# Fitting a helical minibinder to an acid-rimmed sheet

The site on the DUF6985 domain-containing protein from Ruminococcus posed a mixed chemical problem. Its strands exposed methionine and phenylalanine among many carboxylates, with an arginine on a neighboring helix. A binder had to cover the greasy patch while accommodating both kinds of charge.

Target sequence: MDCEYIWDLEYDDGMWFGSAWFSIIGNELDDVMVTILTGDAGESIARSQTDAFESMLKALENGLDEKVRERLISYYNDELKYSYGDDDMWVDIDDDDDLAEQVENTGAVIPETKITDEKKRVYLMFSVRFEDDKADCNEIAVEITDGEIIDIGDRNIAF

Starting binder, 65 residues: LSVEKVLEVLALANELAKEIKNEKFRKQLISIYNKLAKAYEDGDQTKQVQIFIEFYMILWKIRKS

Here is the predicted structure of the unmutated complex.
Amino acid sequence: MDCEYIWDLEYDDGMWFGSAWFSIIGNELDDVMVTILTGDAGESIARSQTDAFESMLKALENGLDEKVRERLISYYNDELKYSYGDDDMWVDIDDDDDLAEQVENTGAVIPETKITDEKKRVYLMFSVRFEDDKADCNEIAVEITDGEIIDIGDRNIAF
Amino acid sequence: LSVEKVLEVLALANELAKEIKNEKFRKQLISIYNKLAKAYEDGDQTKQVQIFIEFYMILWKIRKS
């Protein structure tokens, strides 16, 4: 397999789990769990899946990280805060420091090829840090296709 | 998720929750058990996959701690 950016890949039940080094929130590289969904392809990882991840990593190094942070801030303030609960339960996010306090990158998901029409798509996954366990919809997925942000929403858009 | 994997995760989450001393990880494992059991009962395959990925993330963090 030609993906040199994902290490320690382990297969389990239609999925591969591995690790990668990159940074989105904050300025330090972080060890991020990567999930590759293969489904009926079993242990076969498609070239388009590894190419998608590599393309995204290169885009992150060239300014996509800042765009993702800006998009997360706007999504939080314009949409997520109004999805449930009282406005007072949501902490304000105004800049990258606020974002780093309230939002965590929880992984990356590379979708099955049959879902993506062979496009270079990766979902970056995030969660909002607060204690209310009623917030099942506090997980965020950002679609990166061909190095660009195409969509953002709840985690279901990644699946 | 296969039925075998669902049962394996439910059993493992339950057993780890009894043994683990870190309160945060214990709460997360109990949450995994409850959510996976419900997603399985509902026949929601997509949710089962999401919860399994979350479970693997928790195990990954536990191994690092």

All structures and outcomes described here were predicted by computation, and none was measured. The binder lay against the site mainly through its third helix. Each mutant was made from, and compared with, the working design, meaning the best binder up to that point.

## Mutant 1

The binder received isoleucine in place of Thr46 and Lys64, methionine in place of Glu54, and alanine in place of Met57. On the target, Thr46 had grazed Phe159, Met57 had covered Met33, and Glu54 and Lys64 had formed salt bridges with Arg155 and Asp31, respectively.

The calculation strongly disfavored this mutant. No reliable pose emerged, plausibly because two ion pairs and a hydrophobic contact were removed together.

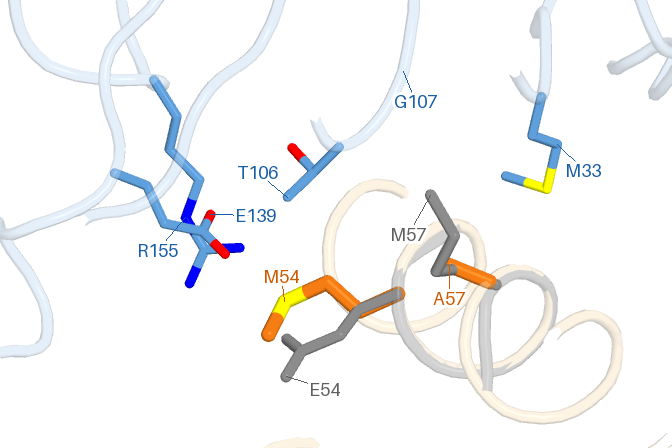
Ala57 and Met54 overlaid on the earlier pose near target Met33 and Arg155, with old side chains gray, new ones orange and target residues blue. The close-ups each come from a single predicted structure, whose polar contacts are dashed; the text goes by what most predictions agree on, which may be fewer bonds.

## Mutant 2

Phenylalanine went in place of Leu1, which had brushed target Asp13 and Met15, and glutamate in place of Lys35, which had sat near target Arg155.

Binding was predicted to diminish sharply. Phe1 packed against both of leucine's neighbors, but binder Ser2 lost its backbone hydrogen bond to target Asp13. Glu35, near target Asp136, may simply have traded one repulsion for another.

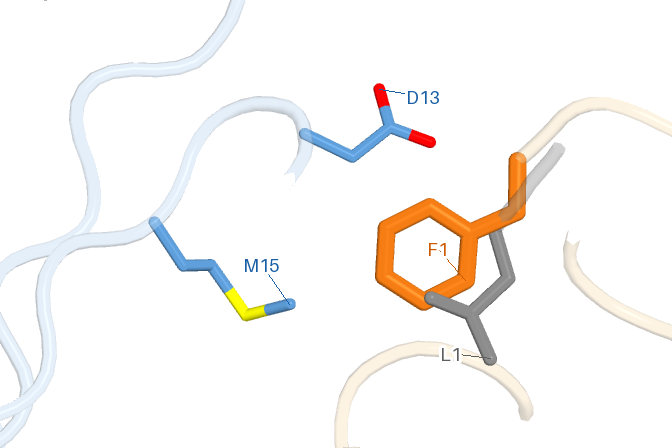
Phenylalanine in place of Leu1, beside target Asp13 and Met15.

## Mutant 3

This mutant carried arginine in place of Lys35, near target Arg155, and histidine in place of Phe52, which had rested against target Asp12, Met15 and Phe17.

The pair was heavily disfavored by the calculation. Arg35 preserved the like-charge pairing. His52 hydrogen-bonded to Asp12, but its polar ring perhaps suited the two hydrophobic partners less well.

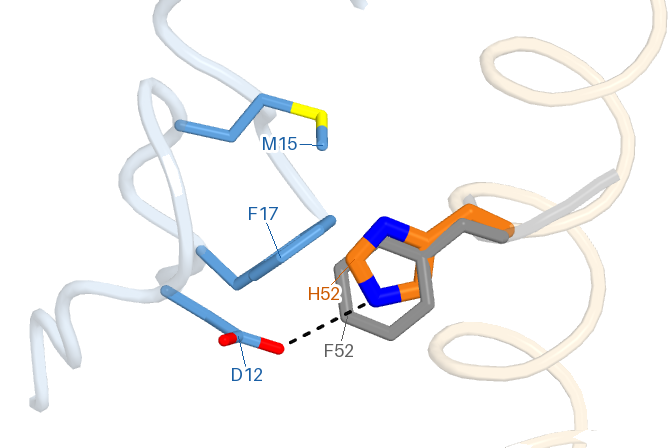
Histidine in place of Phe52, with target Asp12, Met15 and Phe17.

## Mutant 4

Tryptophan was put in place of both Lys47, near target Arg155, and Phe52, on target Asp12, Met15 and Phe17.

Predicted binding fell steeply. Trp47 lay against Arg155, while Trp52 reached target Asp13. Both it and binder Ile53 lost Phe17, suggesting that the larger ring disturbed the central packing.

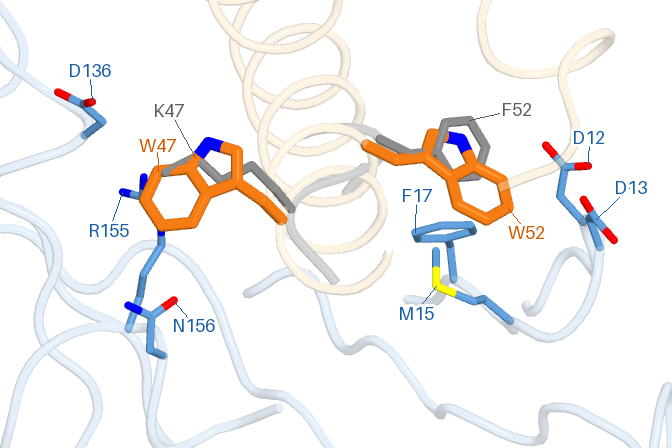
Trp52 and Trp47, with target Asp12, Met15, Phe17 and Arg155.

## Mutant 5

The mutations were tyrosine in place of Phe52, isoleucine in place of Glu54, and tryptophan in place of Tyr56. Phe52 had covered target Met15 and Phe17, Glu54 had paired with target Arg155, and Tyr56 had hydrogen-bonded to target Glu10 while touching Phe17 and Met33.

The calculation disfavored them by a wide margin. Both rings kept their hydrophobic partners, and Tyr52 bonded to target Asp12, but this apparently could not repay the lost salt bridge and Glu10 bond.

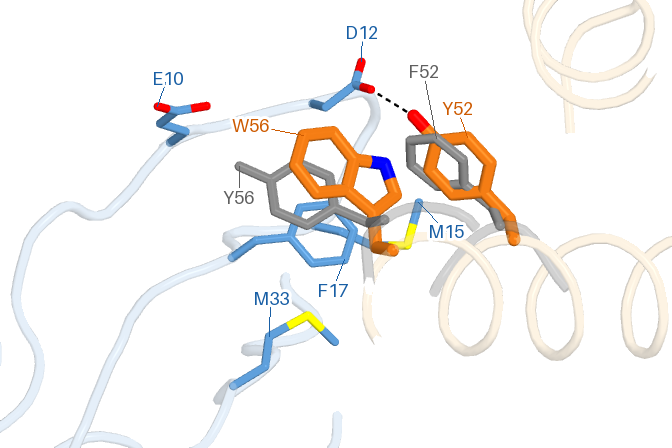
Tyr52 and Trp56, with target Glu10, Asp12, Met15, Phe17 and Met33.

## Mutant 6

Arginine went in place of Lys27, which had no lasting target contact, and leucine in place of Lys47, close to target Arg155.

These mutations were predicted to boost binding, and both entered the working design. Arg27 skimmed target Asp132 and Asp133, and Leu47 scarcely reached Arg155. Relief of charge repulsion was a plausible cause, though neither mutation was tested alone.

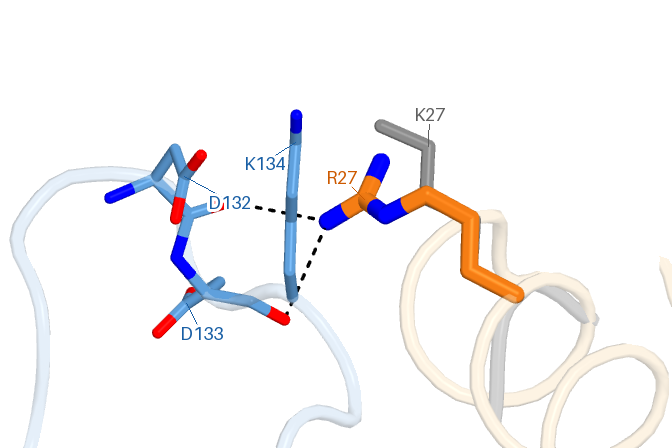
Arginine in place of Lys27, near target Asp132 and Asp133.

## Mutant 7

The binder took glutamate in place of Leu1, leucine in place of Arg27, aspartate in place of Glu54, and valine in place of Lys61. Their respective target contacts had been packing with Asp13, a light touch on Asp132 and Asp133, and salt bridges with Arg155 and Glu104.

Computed binding diminished greatly. Asp54 kept its bridge, but the other three positions disengaged. Removing two positive charges and adding a negative one probably suited this acidic surface poorly.

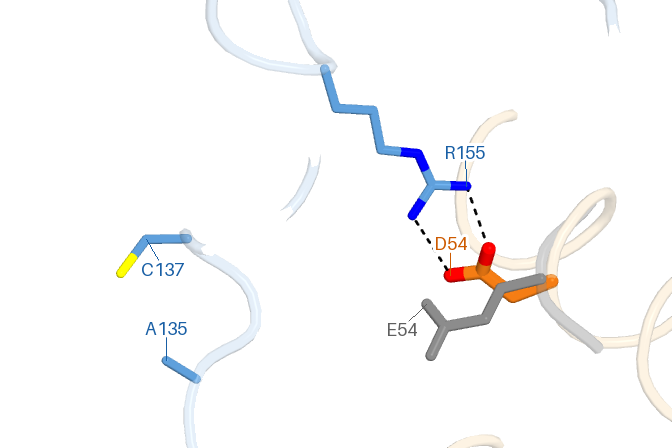
Aspartate in place of Glu54, beside target Arg155.

## Mutant 8

Here arginine stood in place of Lys24, lysine in place of Tyr56, and phenylalanine in place of Trp60. Lys24 had lacked a steady partner, Tyr56 had bonded to target Glu10, and Trp60 had bonded to target Ser19 while covering Asp31, Val32 and Met33.

The calculation favored the trio, which became the working design. Arg24 remained free, and Phe60 packed against all four of tryptophan's partners. Lys56 may have helped by laying its methylenes across target Phe17 and Met33 while its amine paired with Asp12.

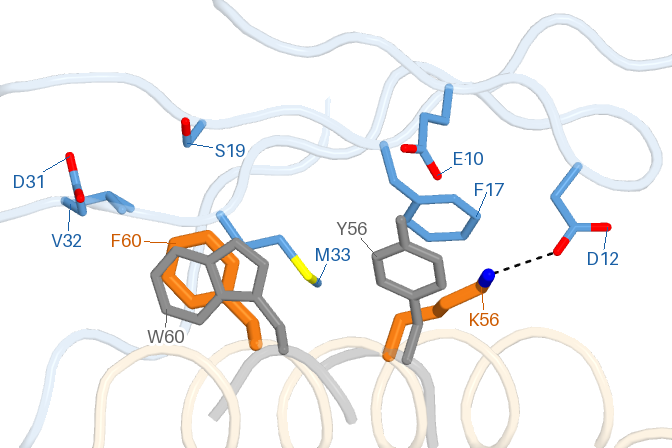
Phe60 and Lys56, with target Asp12, Phe17, Ser19 and Met33.

## Mutant 9

Arginine came in place of Gln50, isoleucine in place of Lys56, and alanine in place of Met57. Gln50 had hydrogen-bonded to target Arg155 and Asn156, Lys56 had paired with target Asp12, and Met57 had touched target Met33 and Thr106.

A large loss of binding was predicted. Arg50 bonded to Asn156 but brought positive charge beside Arg155. Losing the Asp12 bridge and the Thr106 contact may have added to the cost.

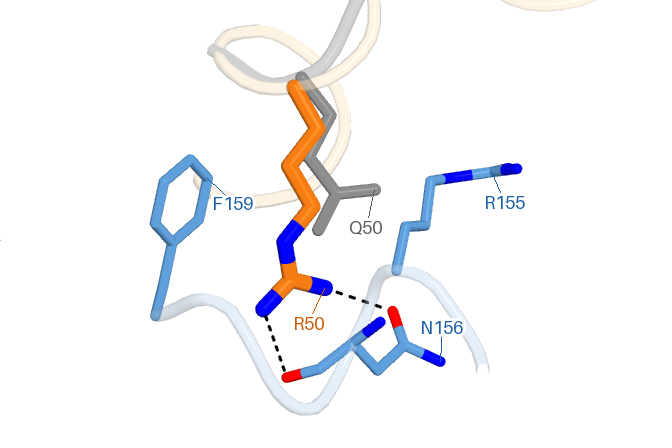
Arginine in place of Gln50, with target Arg155, Asn156 and Phe159.

## Mutant 10

Leucine went in place of Lys5 and Phe60, and phenylalanine in place of Lys61. The lysines had paired with target Asp12 and Glu104, and Phe60 had covered target Ser19 and Asp31 through Met33.

This set was strongly disfavored by the calculation, which found no dependable binding geometry. Stripping two salt bridges and an aromatic contact likely left too little to orient the binder.

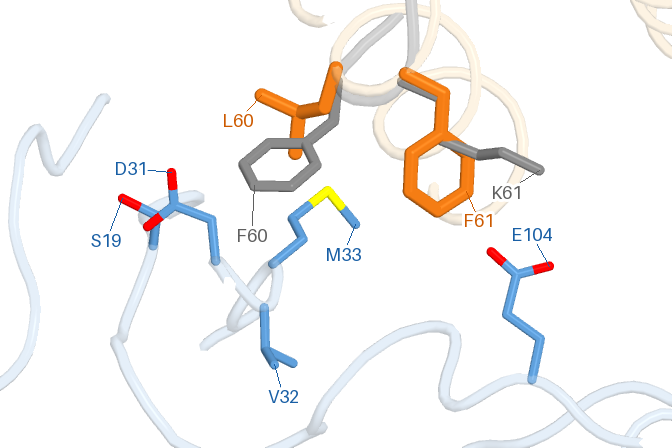
Phe61 and Leu60 overlaid on the earlier pose, near target Ser19, Met33 and Glu104.

## Mutant 11

This mutant had proline in place of Glu23, asparagine in place of Gln50, valine in place of Phe52, and glutamine in place of Glu54. Glu23 had been unengaged, Gln50 and Glu54 had both held target Arg155, and Phe52 had covered target Asp12, Met15 and Phe17.

Binding was predicted to diminish. Pro23 stayed clear and Asn50 kept glutamine's contacts, but Val52 only grazed Met15. Gln54 left Arg155 without a salt bridge from the binder, a possible cause.

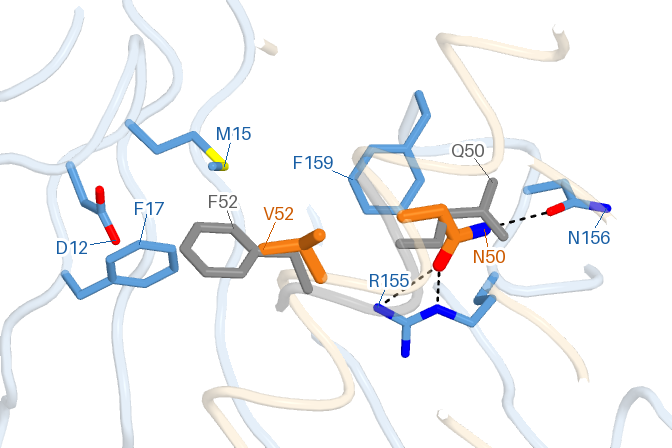
Asn50 and Val52, with target Met15, Phe17, Arg155 and Asn156.

## Mutant 12

Lysine returned in place of Arg27 and Leu47, and tryptophan in place of Phe60, alongside arginine in place of Lys56. The first two had made little or no contact, Phe60 had covered target Ser19 and Asp31 through Met33, and Lys56 had bridged to target Asp12.

The calculation disfavored the combination. Arg56 paired with target Glu10 and Asp12, and Trp60 regained its Ser19 bond, so the contacts did not explain the decline.

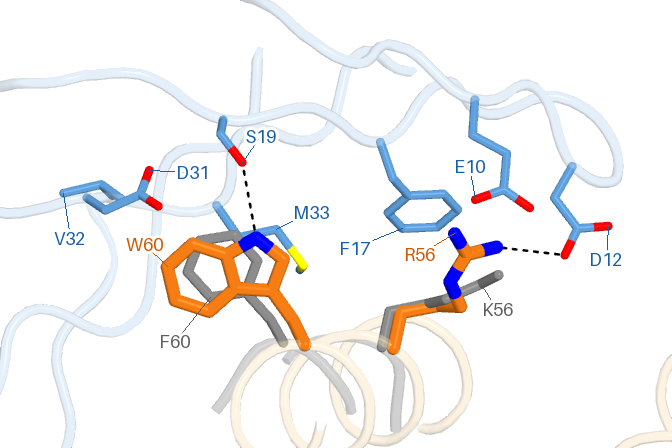
Trp60 and Arg56, with target Glu10, Asp12, Ser19 and Met33.

## Mutant 13

The binder received aspartate in place of Val3, asparagine in place of Gln50, histidine in place of Glu54, and glutamate in place of Met57. Val3 had been unengaged, and Gln50 had bonded to target Arg155 and Asn156. Glu54 had paired with Arg155 close to target Glu139, while Met57 had touched target Met33 and Thr106.

Together they were predicted to boost binding, and all four joined the working design. Asp3 stayed free, Asn50 bonded to Arg155, and His54 packed against Glu139 and Arg155. Glu57 kept methionine's packing, hydrogen-bonded to Thr106 and took over the Arg155 bridge. Moving the carboxylate probably preserved that ion pair while easing repulsion from Glu139.

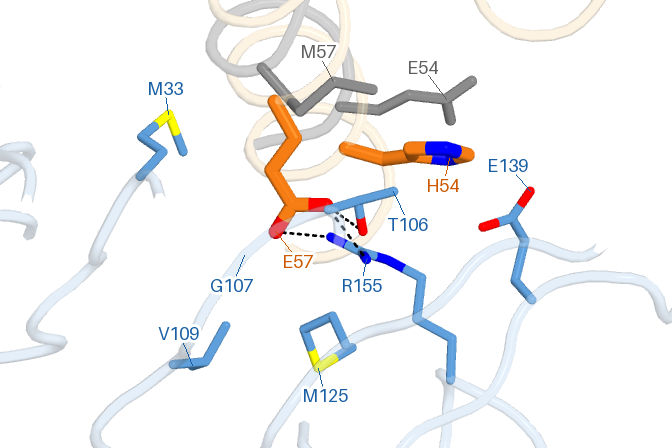
Glu57 and His54, with target Met33, Thr106, Glu139 and Arg155.

## Mutant 14

Proline went in place of Lys5, tryptophan in place of Arg24, methionine in place of Lys35, and tyrosine in place of Phe60. On the target, these had respectively paired with Asp12, leaned on Arg129, brushed Asp136, and covered Ser19 and Asp31 through Met33.

Predicted binding dropped sharply. The pose shifted, with Trp24 on target Thr106 and Ser127, Met35 on target Asn138, and Tyr60 toward target Glu10 and Phe17. Pro5 lost the salt bridge and may also have distorted the first helix.

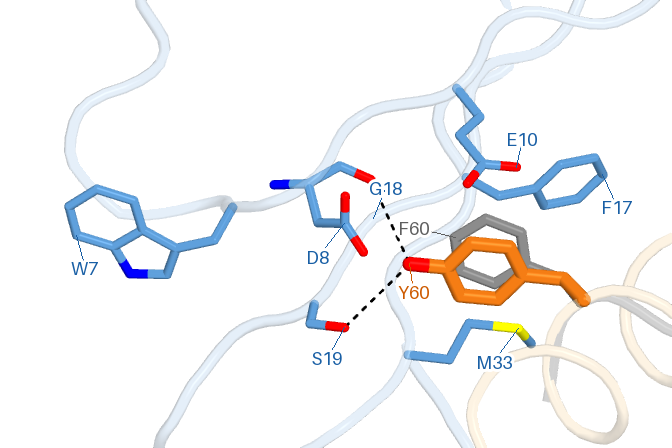
Tyrosine in place of Phe60 near target Glu10, Phe17 and Ser19, with the old binder overlaid on the new pose.

## Mutant 15

Arginine was introduced in place of Thr46, which had rested on target Phe159, and Lys61, which had bonded to the backbone of target Asn105.

The calculation was essentially indifferent, and the working design stood. Arg46 kept the Phe159 contact, and Arg61 bridged to target Asp30 and Glu104. Desolvation costs may have offset those new ion pairs.

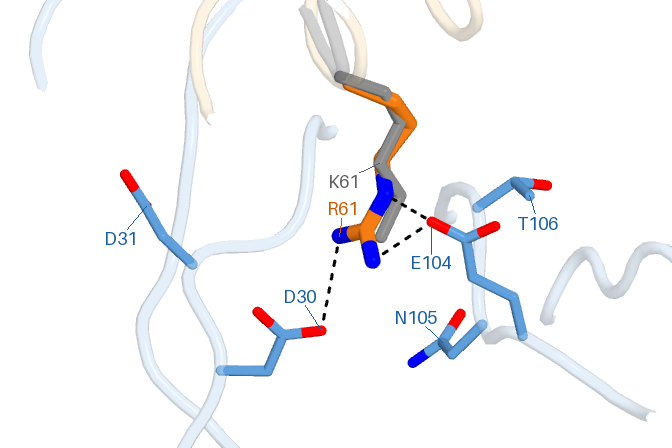
Arginine in place of Lys61, with target Asp30, Glu104 and Asn105.

## Mutant 16

Isoleucine went in place of Leu1, arginine in place of Thr46, and valine in place of Phe52. Leu1 had grazed target Met15, Thr46 had touched target Phe159, and Phe52 had covered target Met15 and Phe17.

Predicted binding was about unchanged, so the working design was retained. Val52 scarcely reached Met15, but Arg46 bonded to the Phe159 backbone and binder Ser2 to target Asp13. Either these bonds compensated, or the ring mattered little here.

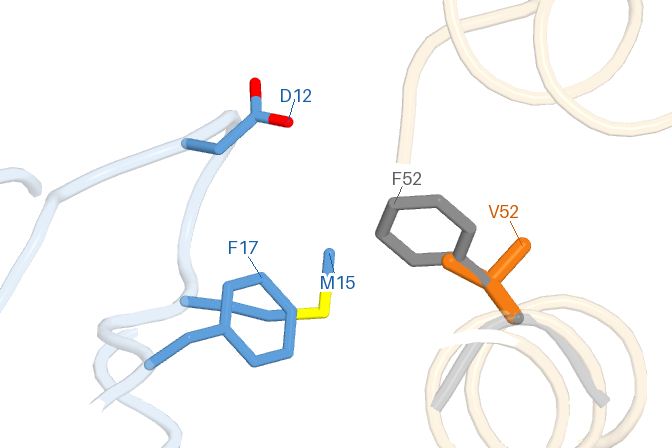
Valine in place of Phe52, with target Asp12, Met15 and Phe17.

## What this target wanted

Mutant 13 was the best design, strongly favored over the start by the calculation and modelled with a confident interface. It combined its own mutations with those of mutants 6 and 8.

Final sequence: LSDEKVLEVLALANELAKEIKNERFRRQLISIYNKLAKAYEDGDQTLQVNIFIHFKEILFKIRKS

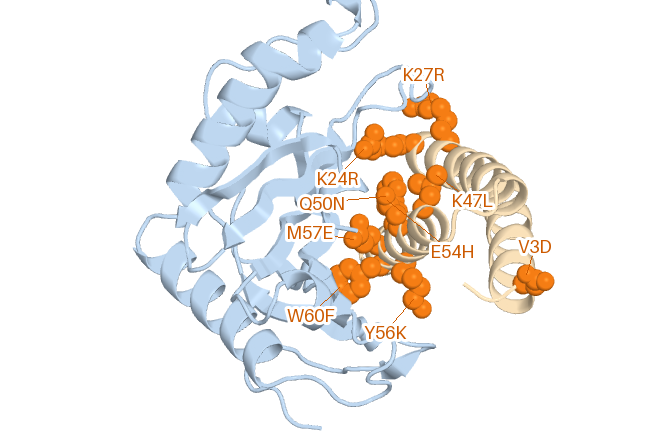
The final complex, with the target pale blue, the binder pale orange, and side chains that differ from the start as orange spheres.

Because mutations always came in groups, individual preferences remained inferences. The predictions favored a third helix with a hydrophobic core: Ile53 on target Met15, Thr35 and Phe159, and Phe60 over target Ser19 and Asp31 through Met33. Binder position 52 suited phenylalanine and tolerated valine in one setting, whereas larger or more polar rings appeared only in strongly disfavored mutants. Position 56 suited lysine, lying across target Phe17 and Met33.

Around target Arg155, the predictions favored neutral Leu47, hydrogen-bonding Asn50, and His54 together with a carboxylate at position 57. At the acidic rim, they favored lysines at binder positions 5 and 64, and lysine or arginine at 61. The changes to avoid were exchanging those rim charges for nonpolar groups, trimming position 57 to alanine, and leaving target Arg155 crowded by positive charge or without an acidic partner.